# Fitting a minibinder to TabA

How can a small protein grip a surface where charged side chains lie among aromatic and aliphatic ones? Covering nonpolar surface is generally favorable, but taking a charge out of water is costly unless it finds a partner. This site on TabA, a toxin-antitoxin biofilm protein from Pseudomonadota, poses that problem for a 67-residue minibinder. All structures and changes in binding described here are predicted, not measured.

The target sequence: MIYGQLENMAHEISVVPGIVLEGLRFLEGKDFASLPAGRIDIDGDRVFALVQDYRTKPETEVRPEAHSRYLDIQFIASGCEKIGFASSTDAPPAVEDYSEERDIRFYDHVPHESSLLMTAGSYAVFFPWDIHRPGCSISEPCDVRKILVKIDMHHNR

The starting binder: RRVRFEELTPEEYDELLREAFGPDGEEEIAEIRRMAAKLGPPAFYGFPPSWLFNALGESDWWRRRAQ

Co-folded model of the target and the binder:
């Protein structure tokens, strides 16, 4: 998991993995308020973005999730949210596993979950071994615009 | 104005699902409804997983509503 601010990208560019940097460069210089909601192809199914508009929920209403094929770069364009995260190393088995069909699995309980406070300009990178609980309210419900960049970890085609 | 999934009525959501998955998509929609029932319908439909968001967001129904 990587947590940062896009405005610091010039300082971070030499220390982030190249696969992550590709997604961060897409985010650089965008007018996020003018982007249409929905999918943006960056490089077909290998790299794409989802522009998502939603209202945050209490964390008790959001299940922790993980992916097996794609990494996430979750960028907050406007609003704020809390994202829980934990390593999958000591996690109990997923309670609903759709990894083969949908590249997603869901958890009920995850040990040692931490919280990231995400504000406008914040980004977080979740690799396949990172369990995350996105879209949680910090306190009151908040309207969020998120840019979710998905990058295929298995891109040999 | 930004459109959010939690603002859709159940009828509008059903129209969106049918248009996104087409006339042959009834079994896929039934699977989605079973997932929603297991995972919590209001939270699941209001903030769908990325694969479902992607499928719904590419439909003409959604594009007509996303302004």
């Amino acid at each position: 998991m990587i947590y940062g601010q896009l405005e610091n990208m010039a300082h971070e560019i030499s220390v982030v993995p190249g696969i992550v940097l590709e997604g961060l460069r897409f985010l650089e210089g965008k007018d996020f308020a003018s982007l249409p909601a929905g999918r943006i192809d960056i490089d077909g199914d290998r790299v794409f973005a989802l522009v998502q508009d939603y209202r945050t929920k209490p964390e008790t209403e959001v299940r922790p999730e993980a992916h097996s094929r794609y990494l996430d770069i979750q960028f907050i364009a406007s609003g704020c949210e809390k994202i829980g995260f934990a390593s999958s190393t000591d996690a109990p088995p997923a309670v609903e596993d759709y990894s083969e069909e949908r590249d997603i699995r869901f958890y009920d309980h995850v040990p040692h979950e931490s919280s990231l406070l995400m504000t406008a300009g914040s980004y977080a990178v979740f690799f396949p071994w990172d369990i995350h609980r996105p879209g949680c309210s910090i306190s009151e419900p908040c309207d969020v615009r998120k840019i979710l960049v998905k990058i295929d970890m298995h891109h040999n085609r | 104005r930004r459109v959010r999934f939690e603002e859709l009525t159940p009828e509008e959501y059903d129209e969106l699902l049918r248009e996104a998955f087409g006339p042959d998509g009834e079994e896929e929609i039934a699977e989605i409804r079973r997932m929603a029932a297991k995972l919590g319908p209001p939270a699941f439909y209001g903030f769908p997983p990325s694969w479902l968001f992607n499928a719904l967001g590419e439909s003409d129904w959604w594009r007509r509503r996303a302004q």

Each variant is made from, and compared with, the best design so far, called the parent.

## 1. K38Q and P42Q

Binder K38, in helix 2, forms a salt bridge with target E96 and a backbone hydrogen bond to target R63. P42, in helix 3, grazes target K57. Is the K38Q, P42Q variant a stronger binder?

No, it is predicted to be far weaker, with no reliable bound arrangement. Neutral glutamine cannot keep the salt bridge, and replacing proline may alter the backbone. Either could be responsible.

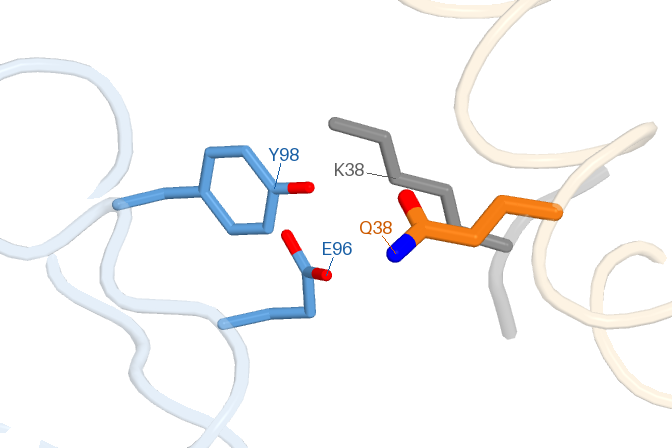
K38Q overlaid on the parent's pose near target E96 and Y98, with the old side chain gray, the new one orange and target residues blue. These views use one predicted model apiece and draw its polar contacts as dashes; the discussion ignores those that don't recur across predictions.

## 2. A43K and F47T

Binder A43, in helix 3, lightly touches target K57 and E61, while the loop residue F47 rests against target Y54 and P134. How would you describe the impact of A43K with F47T?

Strongly negative, most likely: the model cannot place this binder with confidence. Threonine may cover too little of the target's rings, or lysine may crowd its neighbors.

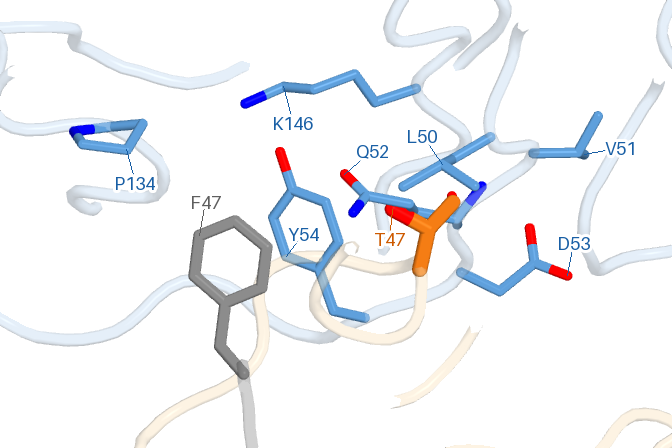
F47T overlaid on the parent's pose, near target Q52, Y54 and P134.

## 3. A43K and F47N

Lysine again replaces A43, but asparagine now replaces the ring against target Y54 and P134. Is binding diminished?

Yes, predicted binding is greatly diminished, and the pose is uncertain. Polar asparagine plausibly suits this patch poorly, although A43K could explain both this result and the previous one.

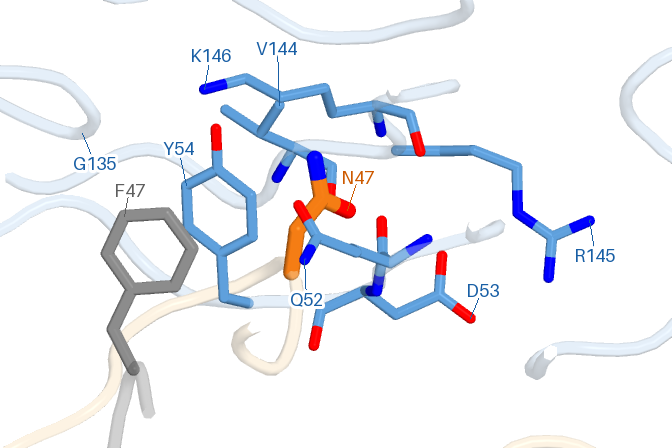
F47N overlaid on the parent's pose, near target Q52, Y54 and G135.

## 4. R4A and E58R

The binder's loop residue R4 lies against target D53 and Y54 and pairs with D143. E58, in helix 4, pairs with target R39. True or false: with R4A and E58R, the binder no longer binds as well as the parent.

True, it is expected to bind far less well, and no dependable complex emerges. Alanine gives up reach and charge, while E58R would face one arginine with another. Both may contribute.

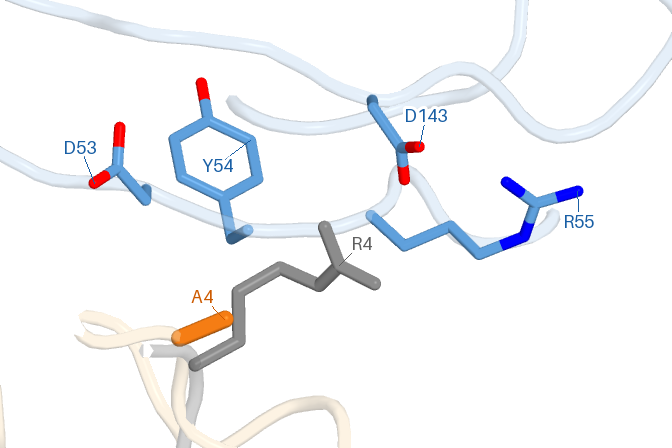
R4A beside target D53, Y54, R55 and D143.

## 5. F47Q and W51R

Binder F47 contacts target Y54 and P134, and W51, in helix 4, lies against target R102. Is the F47Q, W51R variant a stronger binder?

No, it is computed to be much weaker and has no settled pose. Aromatic packing is probably lost at both positions, and the new arginine may repel target R102.

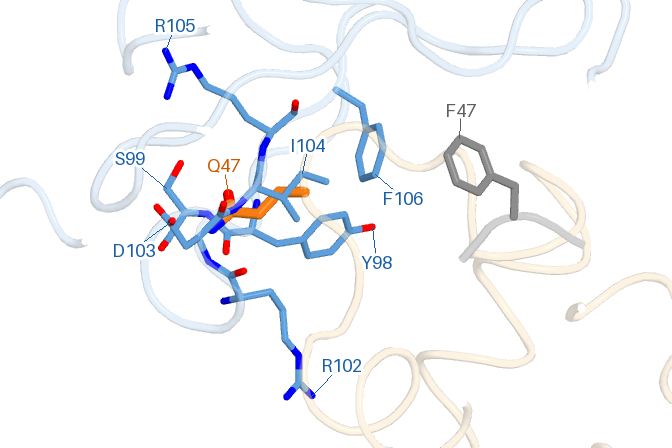
F47Q overlaid on the parent's pose, with target Y98, R102, I104 and F106 drawn.

## 6. W62Y

Binder W62, in helix 5, makes no steady contact with the target. What impact would you expect from W62Y?

Negligible, most likely, so the parent stays. In the model, tyrosine brushes target A37, while binder F53 loses contact with target G38 and binder N54 loses its hydrogen bond to target R39. This peripheral position seems to accept either ring.

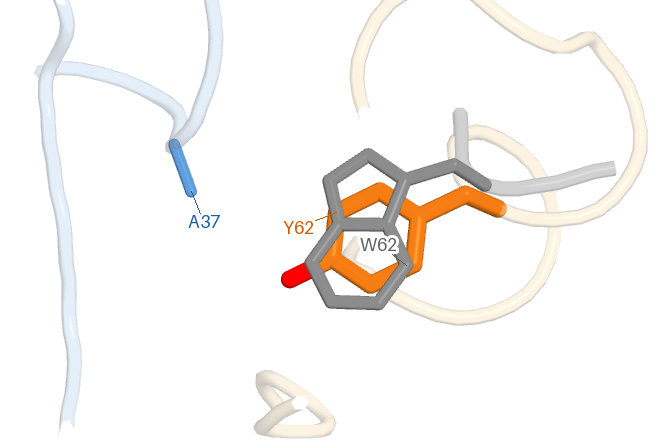
W62Y beside target A37.

## 7. E7D

Binder E7 sits in a loop and has no lasting target contact. E7D shortens it by one carbon and keeps its charge. Is binding diminished?

No, predicted binding is enhanced, and E7D is carried forward. Aspartate also lacks a steady partner, but neighboring E6 now rests against target R55. The loop may settle differently, although the contacts offer no direct explanation.

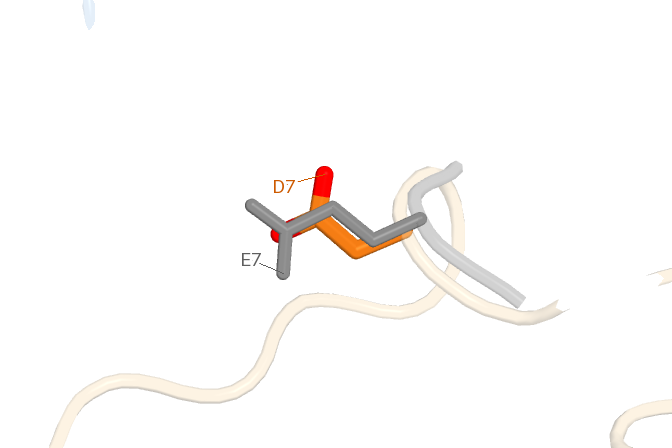
E7D, with no target residue close enough to draw.

## 8. L39S and F47Q

Binder L39, in helix 2, nestles among target R63, E96 and F106. In this parent, F47 touches target Q52, Y54 and P134. True or false: L39S with F47Q weakens binding.

True, the predicted loss is large, and the binder's placement is unreliable. Both changes make a hydrophobic side chain polar, probably reducing the benefit of burying it.

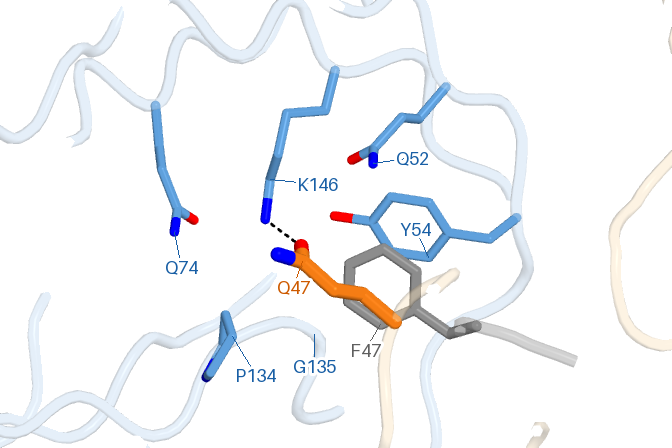
F47Q among target Q52, Y54, P134 and K146.

## 9. W51E

Only binder W51, the ring against target R102, changes here. Is the W51E variant a stronger binder?

No, it is predicted to be far weaker, without a convincing pose. Glutamate could in principle pair with arginine, but opposite charge appears to be a poor substitute for tryptophan's broad face, which can offer both packing and cation–π attraction.

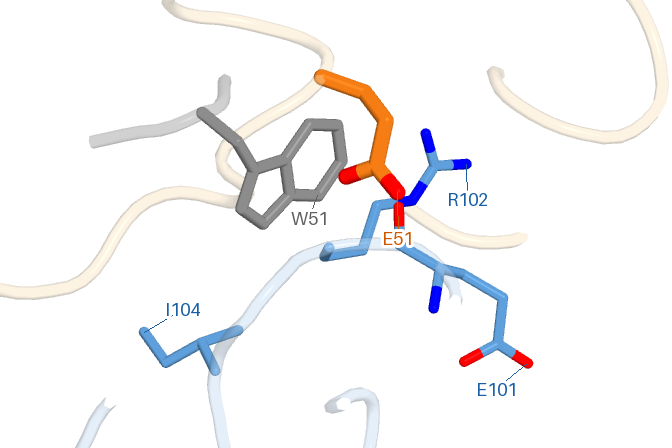
W51E overlaid on the parent's pose, near target E101, R102 and I104.

## 10. E28N and E31D

Binder E28 and E31, in helix 2, each form a salt bridge with target R102. How would you describe the impact of E28N with E31D?

Very negative, according to the prediction, which leaves the complex unresolved. Asparagine removes a charge and both replacements shorten the reach, so the helix may no longer hold R102. Their separate costs are unknown.

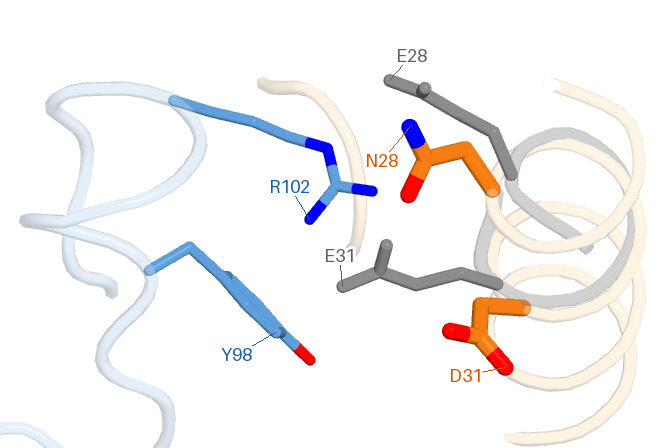
E28N and E31D near target Y98 and R102.

## 11. R2T and E6K

In the binder's opening loop, R2 touches target D53 and the like-charged R145 and hydrogen bonds to S78. Binder E6 lies against target R55 and bonds to its backbone. Is binding diminished with R2T and E6K?

Yes, modelled binding falls sharply, and no trustworthy pose remains. Threonine may be too short to reach R2's partners, while lysine may be repelled by target R55.

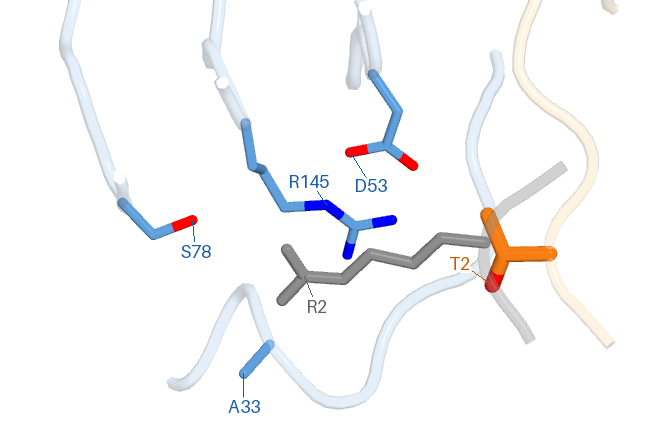
R2T overlaid on the parent's pose, near target D53, S78 and R145.

## 12. V3L and E6S

In the same loop, V3 has no steady target contact, while E6 engages target R55. True or false: with V3L and E6S, the binder falls behind its parent.

False, it is predicted to bind far better, and both changes are kept. L3 only skims target D53, and S6 only skims target R55. Binder R2 loses its bond to target S78, and binder F53 its contact with target L50. These contacts do not explain so large a gain, and neither change can be credited alone.

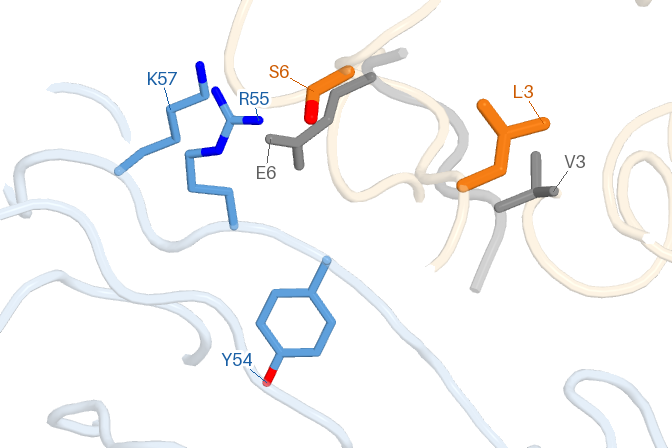
E6S and V3L with target Y54, R55 and K57.

## 13. R4L and F47R

Binder R4 now lies along target D53, Y54 and D143, bonding to the Y54 backbone and pairing with D143. F47 meets target Q52, Y54 and G135. Is the R4L, F47R variant a stronger binder?

No, it is computed to be much weaker. L4 keeps the packing and adds target R55, but loses the polar bonds. R47 touches target Y54 and P134 and forms a salt bridge with E65, yet sits near positive K146. Binder F5 and S6 gain hydrogen bonds to the target backbone, while A43, P49 and N54 lose packing and E31 nears target E101. Repulsion and a shifted fit may outweigh the new bonds.

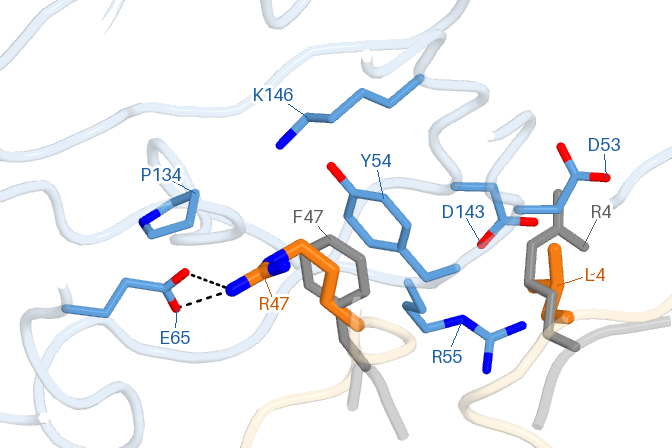
F47R and R4L with target Y54, E65, D143 and K146.

## 14. W51G

W51G removes the helix 4 side chain that covers target R102. What is its likely impact on binding?

Strongly negative, with no well-defined complex predicted. Glycine may loosen the helix, but the similar result with glutamate points to the missing ring as the shared cause.

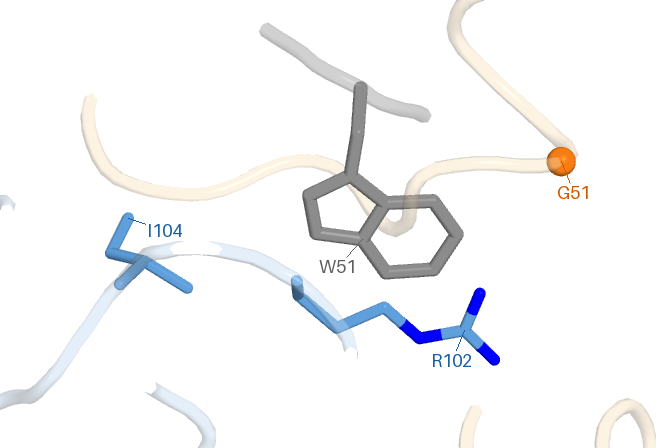
W51G overlaid on the parent's pose, near target R102 and I104.

## 15. F47L and G57T

Binder F47 contacts target Q52, Y54 and G135, while G57, in helix 4, has no steady partner. Is binding diminished with F47L and G57T?

No, predicted binding is enhanced, and this variant becomes the parent. Leucine keeps contact with target Q52 and Y54, and threonine reaches target G38. Binder A43 gains target V62, and binder F53 regains target G38 and L50, though binder N54 leaves L50. Leucine may preserve enough hydrophobic cover while threonine extends the interface, but their effects are not separated.

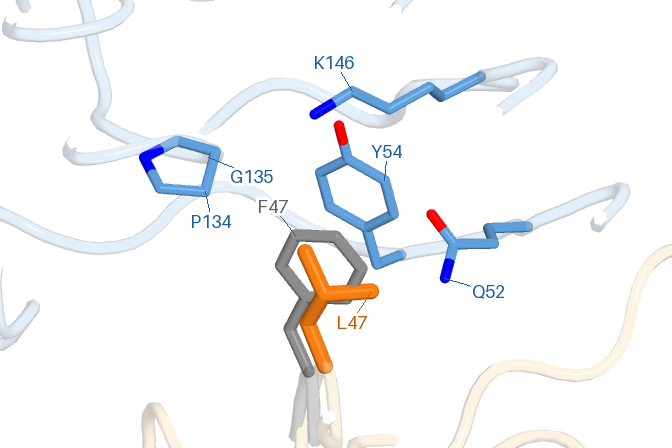
F47L among target Q52, Y54, P134 and G135.

## 16. L47Q and W51R

Binder L47 sits against target Q52 and Y54, and W51 against target R102. True or false: with L47Q and W51R, the binder no longer matches its parent.

True, it is expected to bind far less well, and its position is uncertain. As in variant 5, lost packing and a positive charge beside R102 are plausible causes.

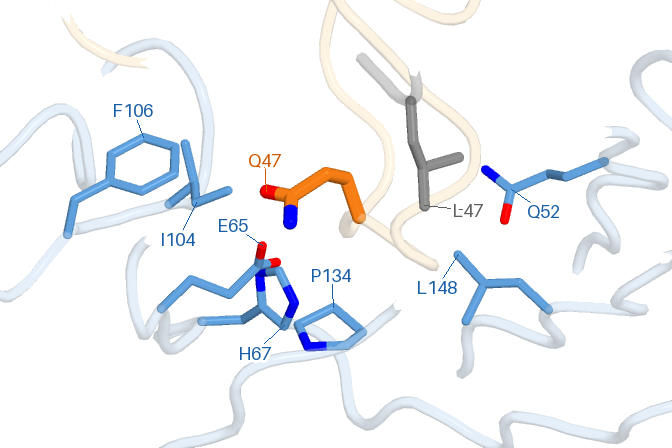
L47Q overlaid on the parent's pose, with target Q52, E65, H67 and P134 drawn.

## 17. R2K and R4M

Binder R2 now pairs with target D53, bonds to S78 and touches R145. R4 lies along target D53 and Y54 and pairs with D143. Is the R2K, R4M variant a stronger binder?

No, it is predicted to bind about as well, so the parent stays. K2 still touches target D53 near R145, and M4 spans target D53, Y54, R55 and D143. The salt bridges disappear, suggesting that packing by long side chains can suffice here.

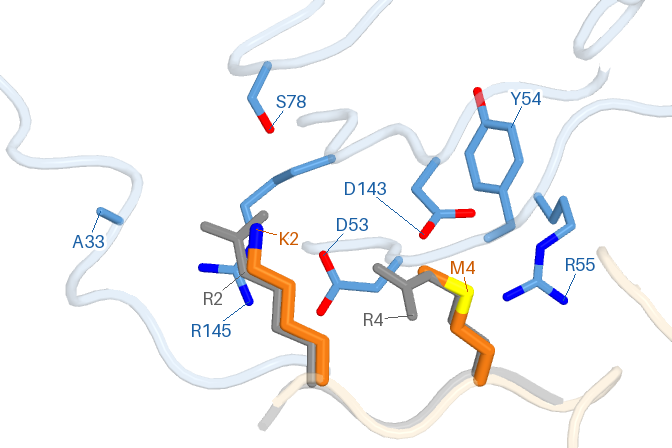
R4M and R2K with target D53, Y54, D143 and R145.

## 18. A43S and F53W

Binder A43 fits against target E61 and V62, while F53, in helix 4, covers target G38, L50 and Q52. How would you describe the impact of A43S with F53W?

Strongly negative, by the prediction. Serine bonds to the E61 backbone but loses V62. Tryptophan leaves G38 and extends to target V51 and D53. Binder E31 loses its salt bridge to target R102, and L47 its contact with target Q52. Either the larger ring or the new hydroxyl may displace the binder.

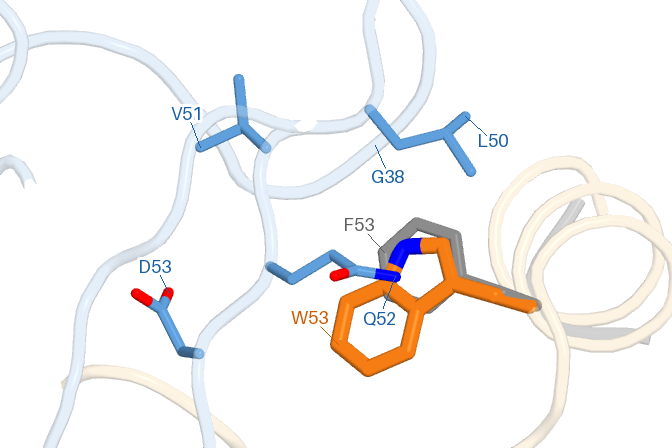
F53W against target G38, L50, V51, Q52 and D53.

## What the target asks of a binder

The best design is variant 15, which carries V3L, E6S, E7D, F47L and G57T and is predicted to bind far better than the start, with a confidently modelled interface.

Its sequence: RRLRFSDLTPEEYDELLREAFGPDGEEEIAEIRRMAAKLGPPAFYGLPPSWLFNALTESDWWRRRAQ

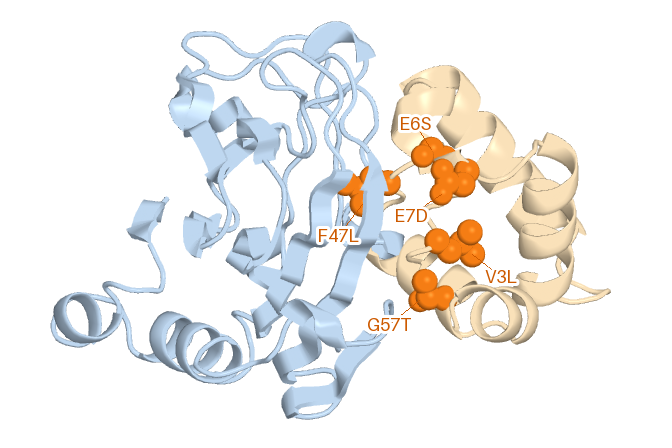
The final complex, with the target pale blue, the binder pale orange and side chains that differ from the start as orange spheres.

The predictions most clearly favor tryptophan at binder position 51, against target R102. Paired changes also support glutamates at 28 and 31 reaching that arginine, and a hydrophobic leucine or phenylalanine at 47 against target Y54. With the same caution, they favor keeping K38 near target E96, L39 against target F106, a small alanine at 43 and phenylalanine at 53.

In the binder's opening loop, the predictions favor long side chains at 2 and 4 near target D53, leucine at 3 together with serine at 6, and aspartate at 7. Threonine at 57, touching target G38, is favored in combination with L47.

They disfavor removing the ring at 51, and disfavor combinations that make 47 polar or add positive charge beside the target's arginines. A new salt bridge or hydrogen bond does not ensure better predicted binding when the surrounding packing is lost.